# Side-chain changes in a nanobody against a DUF559 domain-containing protein

The site on this DUF559 domain-containing protein from Actinomycetes mixes aromatic and aliphatic side chains with several basic ones. A binder has to displace water from an uneven, largely nonpolar surface without crowding it or leaving buried polar groups unpaired. The binder here is a 122-residue nanobody.

Target sequence: MHVQARVVDERGVVLARVDFLFDQGVIGEFDGRVKYSSHLRPGETSADVVFREKLREDALREAGWIVIRWTWAVLAHPDRLIQRIRRALDEAHRQQRPSRLWVPAA

Starting nanobody: QVQLQESGGGLVQAGDSLRLSCTTSGSTSGIIGIGWFRQAPGEEREFGASIVSDGSTEYADSVKGRFTISRDNAKNTVYLQMNSLKAEDTAVYYCAAFVYDRGSGVGFAVYWGQGTQVTVSS

Here is the predicted structure of the unmutated complex.
């Protein structure tokens, strides 16, 4: 598992910096990071941020990554999160995947 | 192999402030983040606030704007500043560490402190 890894495309262009990268093609993201209201760009609404984050997630999935999201609340029940991650890893292993490229955090 | 110890709980009046501390020891270099949780009598443990290694913070809606989480890495301590306390904030407060664990099948583990009681009287 790696934190703050950069997912790249086949040209080496960074698609996203992700919270957690689990080997074998799974990305873990803290759902509910305050990026919808506190990370507004000039002229951007909260709805614009939601759309931008959806496009980011779609790009990760198109690059062959399984994306799972959780909040800190699930850590009160860590076995549930572990089970979700293991199922996602099993699914990633079963897929005929495109290249899943990443580099360590800068 | 991470030990967590909460301190700073006590009995206060509604509207008061209180500062909790969570001190970590042991194999602390692998800590990804620290979270504060609370459990009121007869309820499930619920999330309050968290801080991850990059400094990012998150708050439950019920405490947002009243609680502030912060970190002093030199002291291996995470603080929870609780302002404008209400009777509904009465609970045992736990800190938890989300830690790299290379020996697990998923690469992480969660460690819990023993808890500190916060009681807010009206």
């Amino acid at each position: 598992m790696h934190v703050q890894a950069r997912v790249v495309d086949e040209r080496g262009v960074v698609l996203a910096r992700v919270d957690f990268l689990f080997d074998q093609g799974v990305i873990g993201e803290f759902d509910g990071r305050v990026k919808y209201s506190s990370h507004l760009r000039p002229g951007e609404t909260s709805a614009d941020v939601v759309f931008r984050e959806k496009l980011r997630e779609d790009a990760l999935r198109e690059a062959g990554w399984i994306v799972i999201r959780w909040t800190w609340a699930v850590l009160a029940h860590p076995d549930r999160l572990i089970q979700r991650i293991r199922r996602a890893l099993d699914e990633a292993h079963r897929q005929q995947r495109p290249s899943r490229l990443w580099v360590p955090a800068a | 192999q991470v030990q967590l110890q909460e301190s700073g709980g006590g009995l206060v009046q509604a509207g008061d402030s209180l500062r909790l501390s969570c001190t970590t020891s042991g194999s602390t270099s692998g800590i990804i983040g620290i979270g504060w949780f609370r459990q009121a009598p007869g309820e499930e443990r619920e999330f309050g606030a968290s801080i991850v290694s990059d400094g990012s913070t998150e708050y439950a809606d019920s405490v947002k704007g009243r609680f502030t989480i912060s970190r002093d890495n030199a002291k291996n301590t995470v603080y929870l500043q609780m302002n404008s306390l209400k009777a509904e904030d009465t609970a045992v407060y736990y800190c938890a560490a989300f830690v790299y664990d290379r020996g697990s099948g998923v690469g992480f583990a969660v460690y819990w402190g023993q808890g500190t009681q916060v009681t807010v009287s009206s």

All structures and binding outcomes are computed rather than measured. Numbering is sequential along each chain and follows no antibody scheme. Each round modifies the current lead, the best design so far.

## 1. F98->Y

Binder F98, in CDR3, rests against target F20, F30, W72 and L75, and the change adds a hydroxyl to its ring. The predicted outcome is a gain of affinity, and the variant becomes the current lead.

Y98 keeps the contacts with F30, W72 and L75 and forms a hydrogen bond to target W70, while binder F108 takes up contact with target F20 and W70. The likely benefit is a satisfied polar group added to largely preserved ring packing.

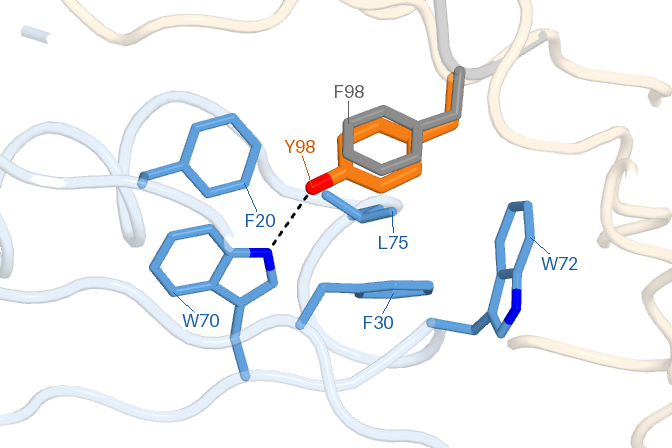
F98->Y near target F20, F30, W70, W72 and L75, with the old binder overlaid on the new pose (old side chain gray, new orange, target blue). These views use one predicted model apiece and draw its polar contacts as dashes; only those that persist from model to model count as bonds in the text.

## 2. Y98->W

Tryptophan replaces binder Y98, which contacts target F30, W72 and L75 and hydrogen-bonds to W70. Following this change, the target is expected to be bound less well than by the current lead, so tyrosine stays.

The variant cannot be placed reliably on the target. The larger indole may fit poorly among the target's rings, but there are no contacts to confirm this.

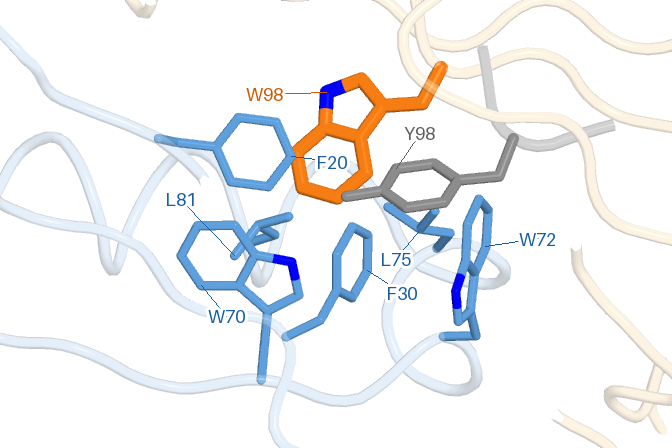
Y98->W with target F20, F30, W70, W72, L75 and L81.

## 3. Y98->E

Glutamate puts a flexible acid where the same tyrosine meets target F30, W70, W72 and L75. Taken on its own, the change appears to disfavor modelled binding and is not kept.

E98 still hydrogen-bonds to W70 and touches F30 and L75, but loses W72. Binder E44 also loses its contact with target H77 and its salt bridge to R80. The hydrogen bond alone seems insufficient, probably because the ring is gone and a charge is costly to bury.

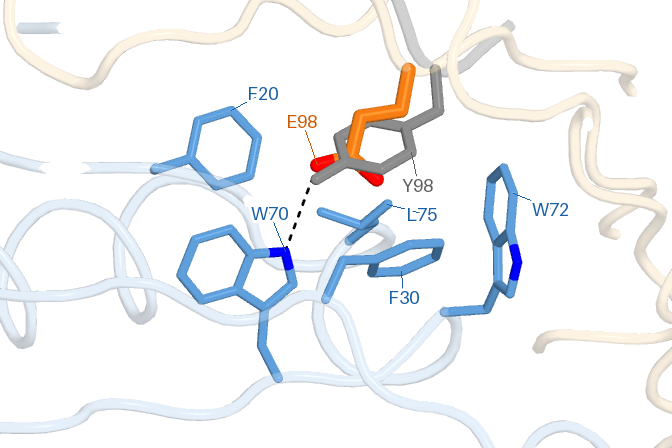
Y98->E with target F20, F30, W70, W72 and L75.

## 4. V106->M

Binder V106, in CDR3, lies against I82 on a target helix. Versus the current lead, the methionine variant is predicted to be the stronger binder, and it is carried forward.

M106 reaches both target I82 and I85, suggesting that a longer, unbranched chain covers more of this nonpolar helix face. New contacts elsewhere, including a hydrogen bond from binder D54 to target H39, may contribute.

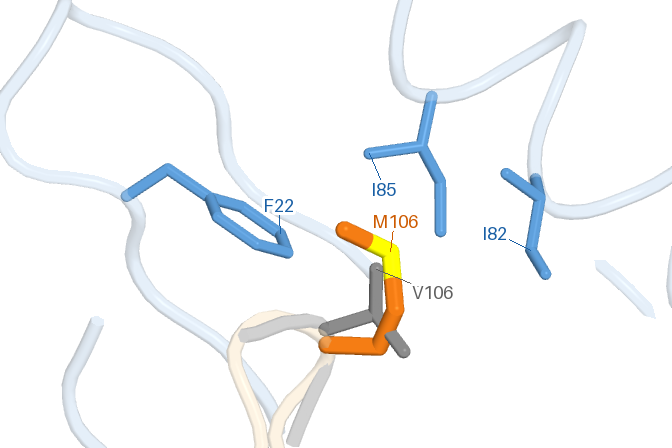
V106->M with target F22, I82 and I85.

## 5. I32->G

Glycine removes the side chain of binder I32, which extends from CDR1 to target F30. Relative to the current lead, the change is predicted to disfavor complex formation, and isoleucine is retained.

The glycine makes no lasting contact, and the hydrogen bond between binder Y98 and target W70 disappears. Lost nonpolar packing and a more flexible loop are both plausible causes.

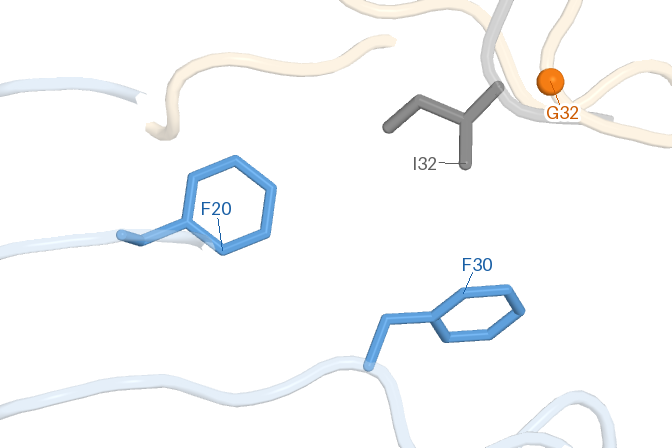
I32->G with target F20 and F30.

## 6. Y98->L

Leucine is nonpolar but lacks the ring and hydroxyl with which binder Y98 engages target F30, W72, L75 and W70. This form of the binder is computed to grip the target less tightly and is set aside.

L98 touches F30 and W72, without the L75 contact or the W70 hydrogen bond. Comparison with phenylalanine, tryptophan and glutamate suggests that the position suits a single aromatic ring with a polar tip.

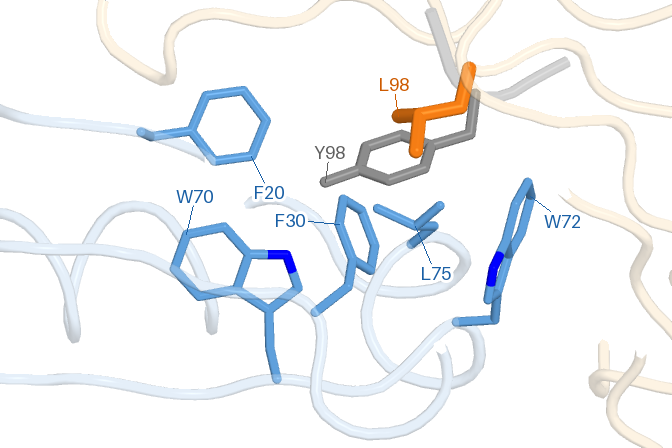
Y98->L with target F20, F30, W70, W72 and L75.

## 7. S50->D

Binder S50, in CDR2, sits against target W72 and hydrogen-bonds to it. The predicted outcome with aspartate is a large loss of affinity, so serine stays.

No dependable model of the complex emerges. One possible reason is the cost of stripping water from a carboxylate held against the target's indole at this position.

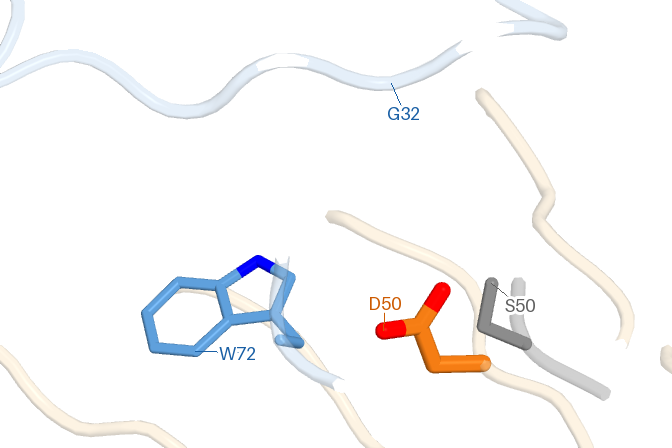
S50->D with target G32 and W72.

## 8. E58->S

Binder E58, in CDR2, only grazes target D31, G32, R33, V34 and W72. After the change to serine, the target is expected to be bound far more weakly, and the current lead stands.

S58 keeps marginal contact with target G32 and V34. These slight contacts do not explain so large an effect, although the glutamate may supply a longer-range attraction to target R33.

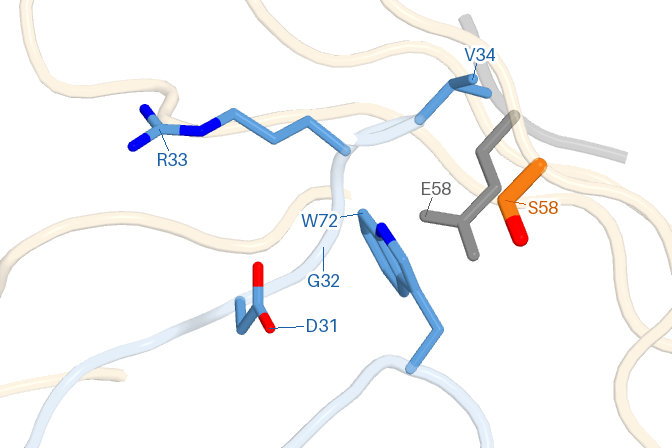
E58->S with target D31, G32, R33, V34 and W72.

## 9. I32->W/T57->F/F108->Y

This round alters all three binder CDRs. I32 contacts target F30, T57 brushes target V34, and F108 lies against target F20, W70 and L81. Taken together, the changes appear to strongly disfavor modelled binding, and none is kept.

The variant has no well-defined placement. Added aromatic bulk may crowd the interface, but the loss cannot be assigned to any one change.

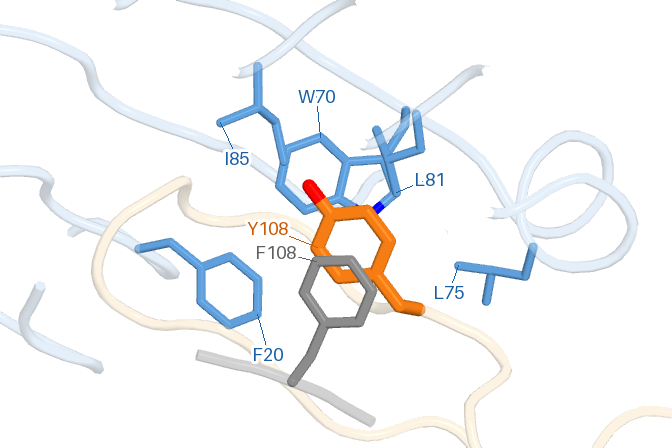
F108->Y, overlaid on the earlier design's pose, with target F20, W70, L75, L81 and I85.

## 10. V52->D/Y100->T/F108->W

Binder V52, in CDR2, touches target R33. In CDR3, Y100 contacts target V3, Q4 and F20 and hydrogen-bonds to Q4, while F108 meets target F20, W70 and L81. The triple variant is predicted to be much the stronger binder and becomes the current lead.

D52 hydrogen-bonds to target W72, and T100 retains only the V3 contact. W108 keeps the phenylalanine's partners and adds target P78, I82 and I85. In the framework, binder R45 gains a backbone hydrogen bond to target H77. Broader coverage of the helix by the indole and the new polar contacts could each help, but their contributions are not separated.

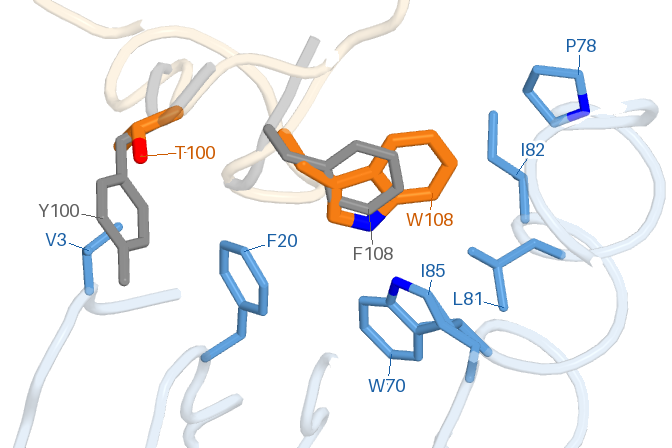
F108->W and Y100->T with target V3, F20, W70, P78, L81, I82 and I85.

## 11. G33->L

Leucine adds a side chain at binder G33, a CDR1 residue in faint contact with target W72. Relative to the current lead, it is predicted to strongly disfavor complex formation, so glycine remains.

L33 reaches target F30 and W72, but binder I32 loses target F30, binder F37 loses target L75, and the R45 backbone bond to target H77 disappears. The leucine seems to gain its contacts by displacing existing ones.

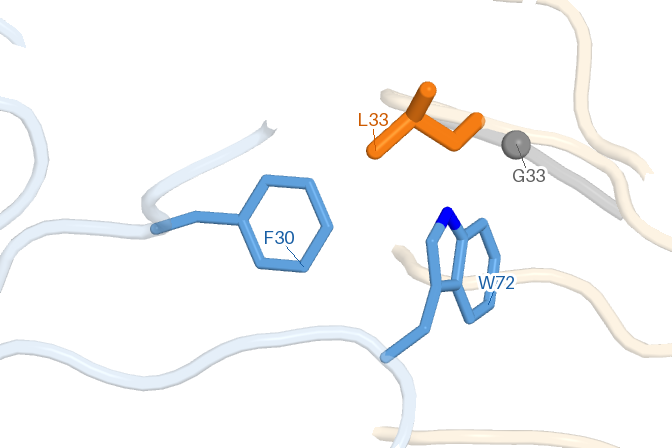
G33->L with target F30 and W72.

## 12. D52->S/Y98->I/S104->W

Binder D52 hydrogen-bonds to target W72, Y98 engages target F30, W70, W72 and L75, and S104 in CDR3 has no consistent partner. The form carrying all three changes is computed to hold the target far less tightly and is dropped.

Its bound arrangement is uncertain. Removing the tyrosine is a plausible cause, given the earlier single changes at 98, but the other two changes may also matter.

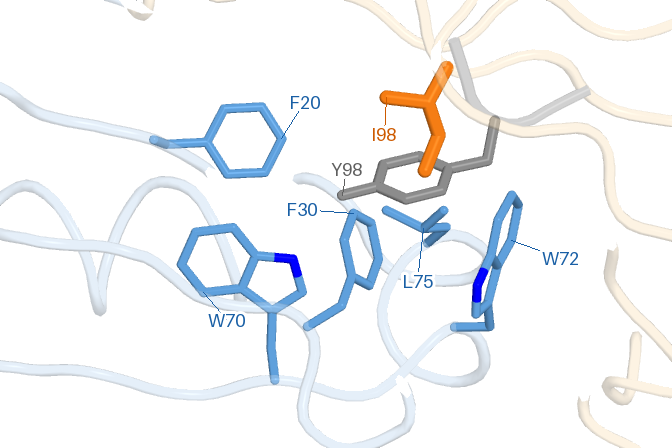
Y98->I with target F20, F30, W70, W72 and L75.

## 13. I34->F

Binder I34, in CDR1, makes only glancing contact with target W72. The predicted outcome with phenylalanine is essentially no change in affinity, and the current lead is retained.

F34 likewise only skims W72, so the ring apparently adds little useful surface to the interface.

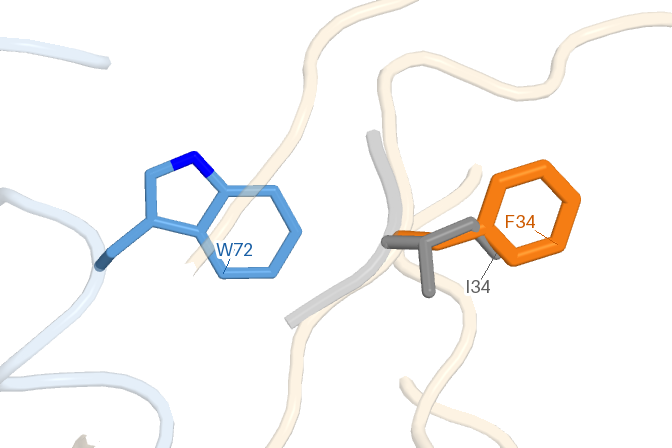
I34->F with target W72.

## 14. I34->V

Valine shortens the same binder isoleucine at the edge of target W72. Following this change, the target is expected to be bound about as well as by the current lead, which keeps I34.

The contact remains marginal. With both larger and smaller nonpolar residues tolerated, this side chain probably contributes little directly.

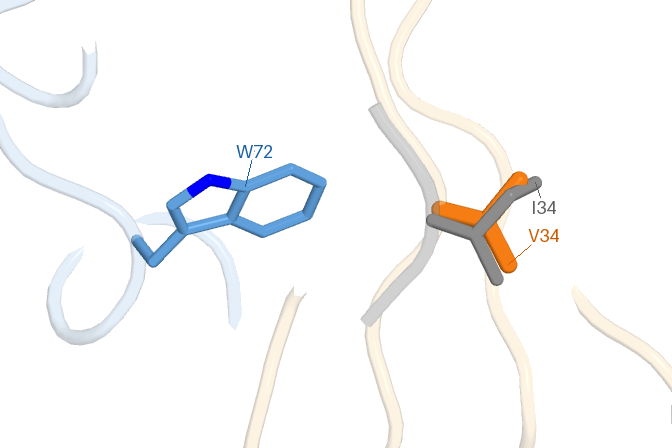
I34->V with target W72.

## 15. G33->T/R102->Y/G107->E

Binder G33 lightly contacts target W72. In CDR3, R102 rests on target V3, and G107 grazes target M1, V3 and F20. As a set, the changes appear to strongly disfavor modelled binding and are not adopted.

No reliable complex is obtained. Replacing two glycines may crowd the interface or restrict the loops, consistent with the result for G33->L, although no single change is isolated.

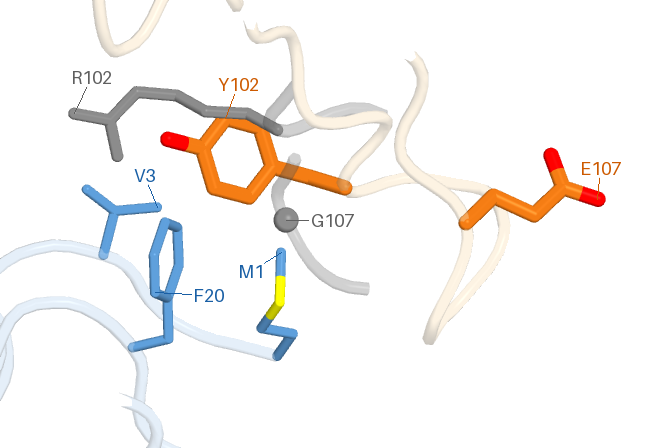
R102->Y and G107->E with target M1, V3 and F20.

## 16. S50->N

Asparagine replaces binder S50, which both touches and hydrogen-bonds to target W72. The variant is predicted to be about as good a binder as the current lead, and serine stays.

N50 keeps the contact without the hydrogen bond, so that bond seems dispensable. Because asparagine and aspartate are similar in size, the loss with S50->D more likely reflects charge than bulk.

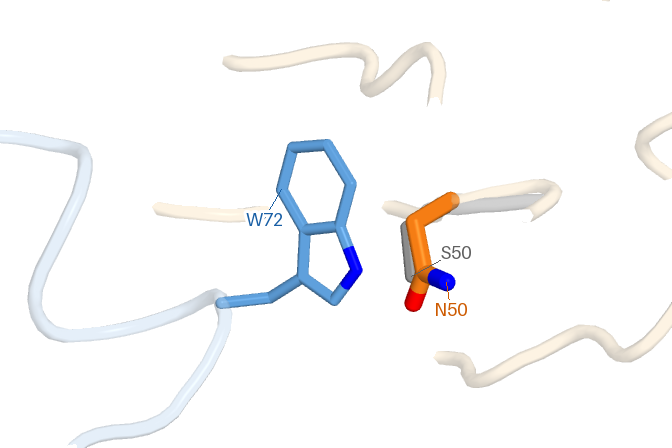
S50->N with target W72.

## The resulting design

The best design overall is the lead from round 10, which carries V52->D/F98->Y/Y100->T/V106->M/F108->W. It is predicted to bind far better than the starting nanobody, and its interface is modelled with confidence.

Final nanobody: QVQLQESGGGLVQAGDSLRLSCTTSGSTSGIIGIGWFRQAPGEEREFGASIDSDGSTEYADSVKGRFTISRDNAKNTVYLQMNSLKAEDTAVYYCAAYVTDRGSGMGWAVYWGQGTQVTVSS

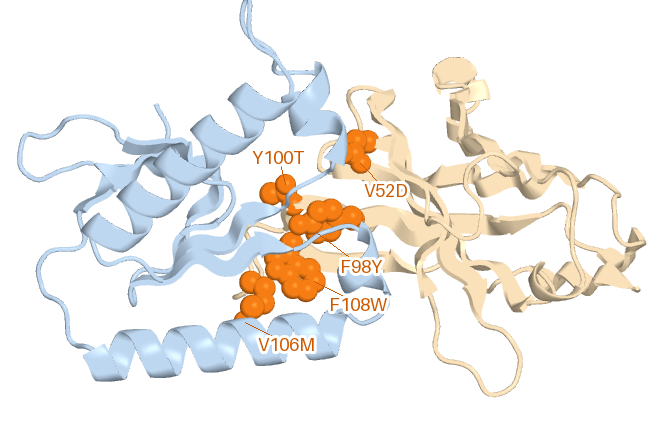
The final complex, with the target pale blue, the binder pale orange and the changed side chains as orange spheres.

## What the target asks of a binder

The predictions favor broad nonpolar coverage with a few well-placed hydrogen bonds. At binder position 98, tyrosine is the best residue tried, combining packing against target F30, W72 and L75 with a bond to W70. Methionine is preferred to valine at 106, where it reaches target F22, I82 and I85, and isoleucine is preferred to glycine at 32. Binder W108 spans target F20, W70 and the helix from P78 to I85, but its benefit is supported only in combination with D52 and T100.

The framework also carries part of the interface. Binder F37 and F47 join S50 and D52 of CDR2 around target W72, and binder E44 pairs with target R80.

Elsewhere in the binder, the predictions favor keeping G33, a small neutral polar residue at 50, and E58 despite its sparse contacts. Position 34 tolerates the nonpolar alternatives tried. They argue against bulk at 33, negative charge at 50, and a larger, aliphatic or acidic replacement for tyrosine at 98.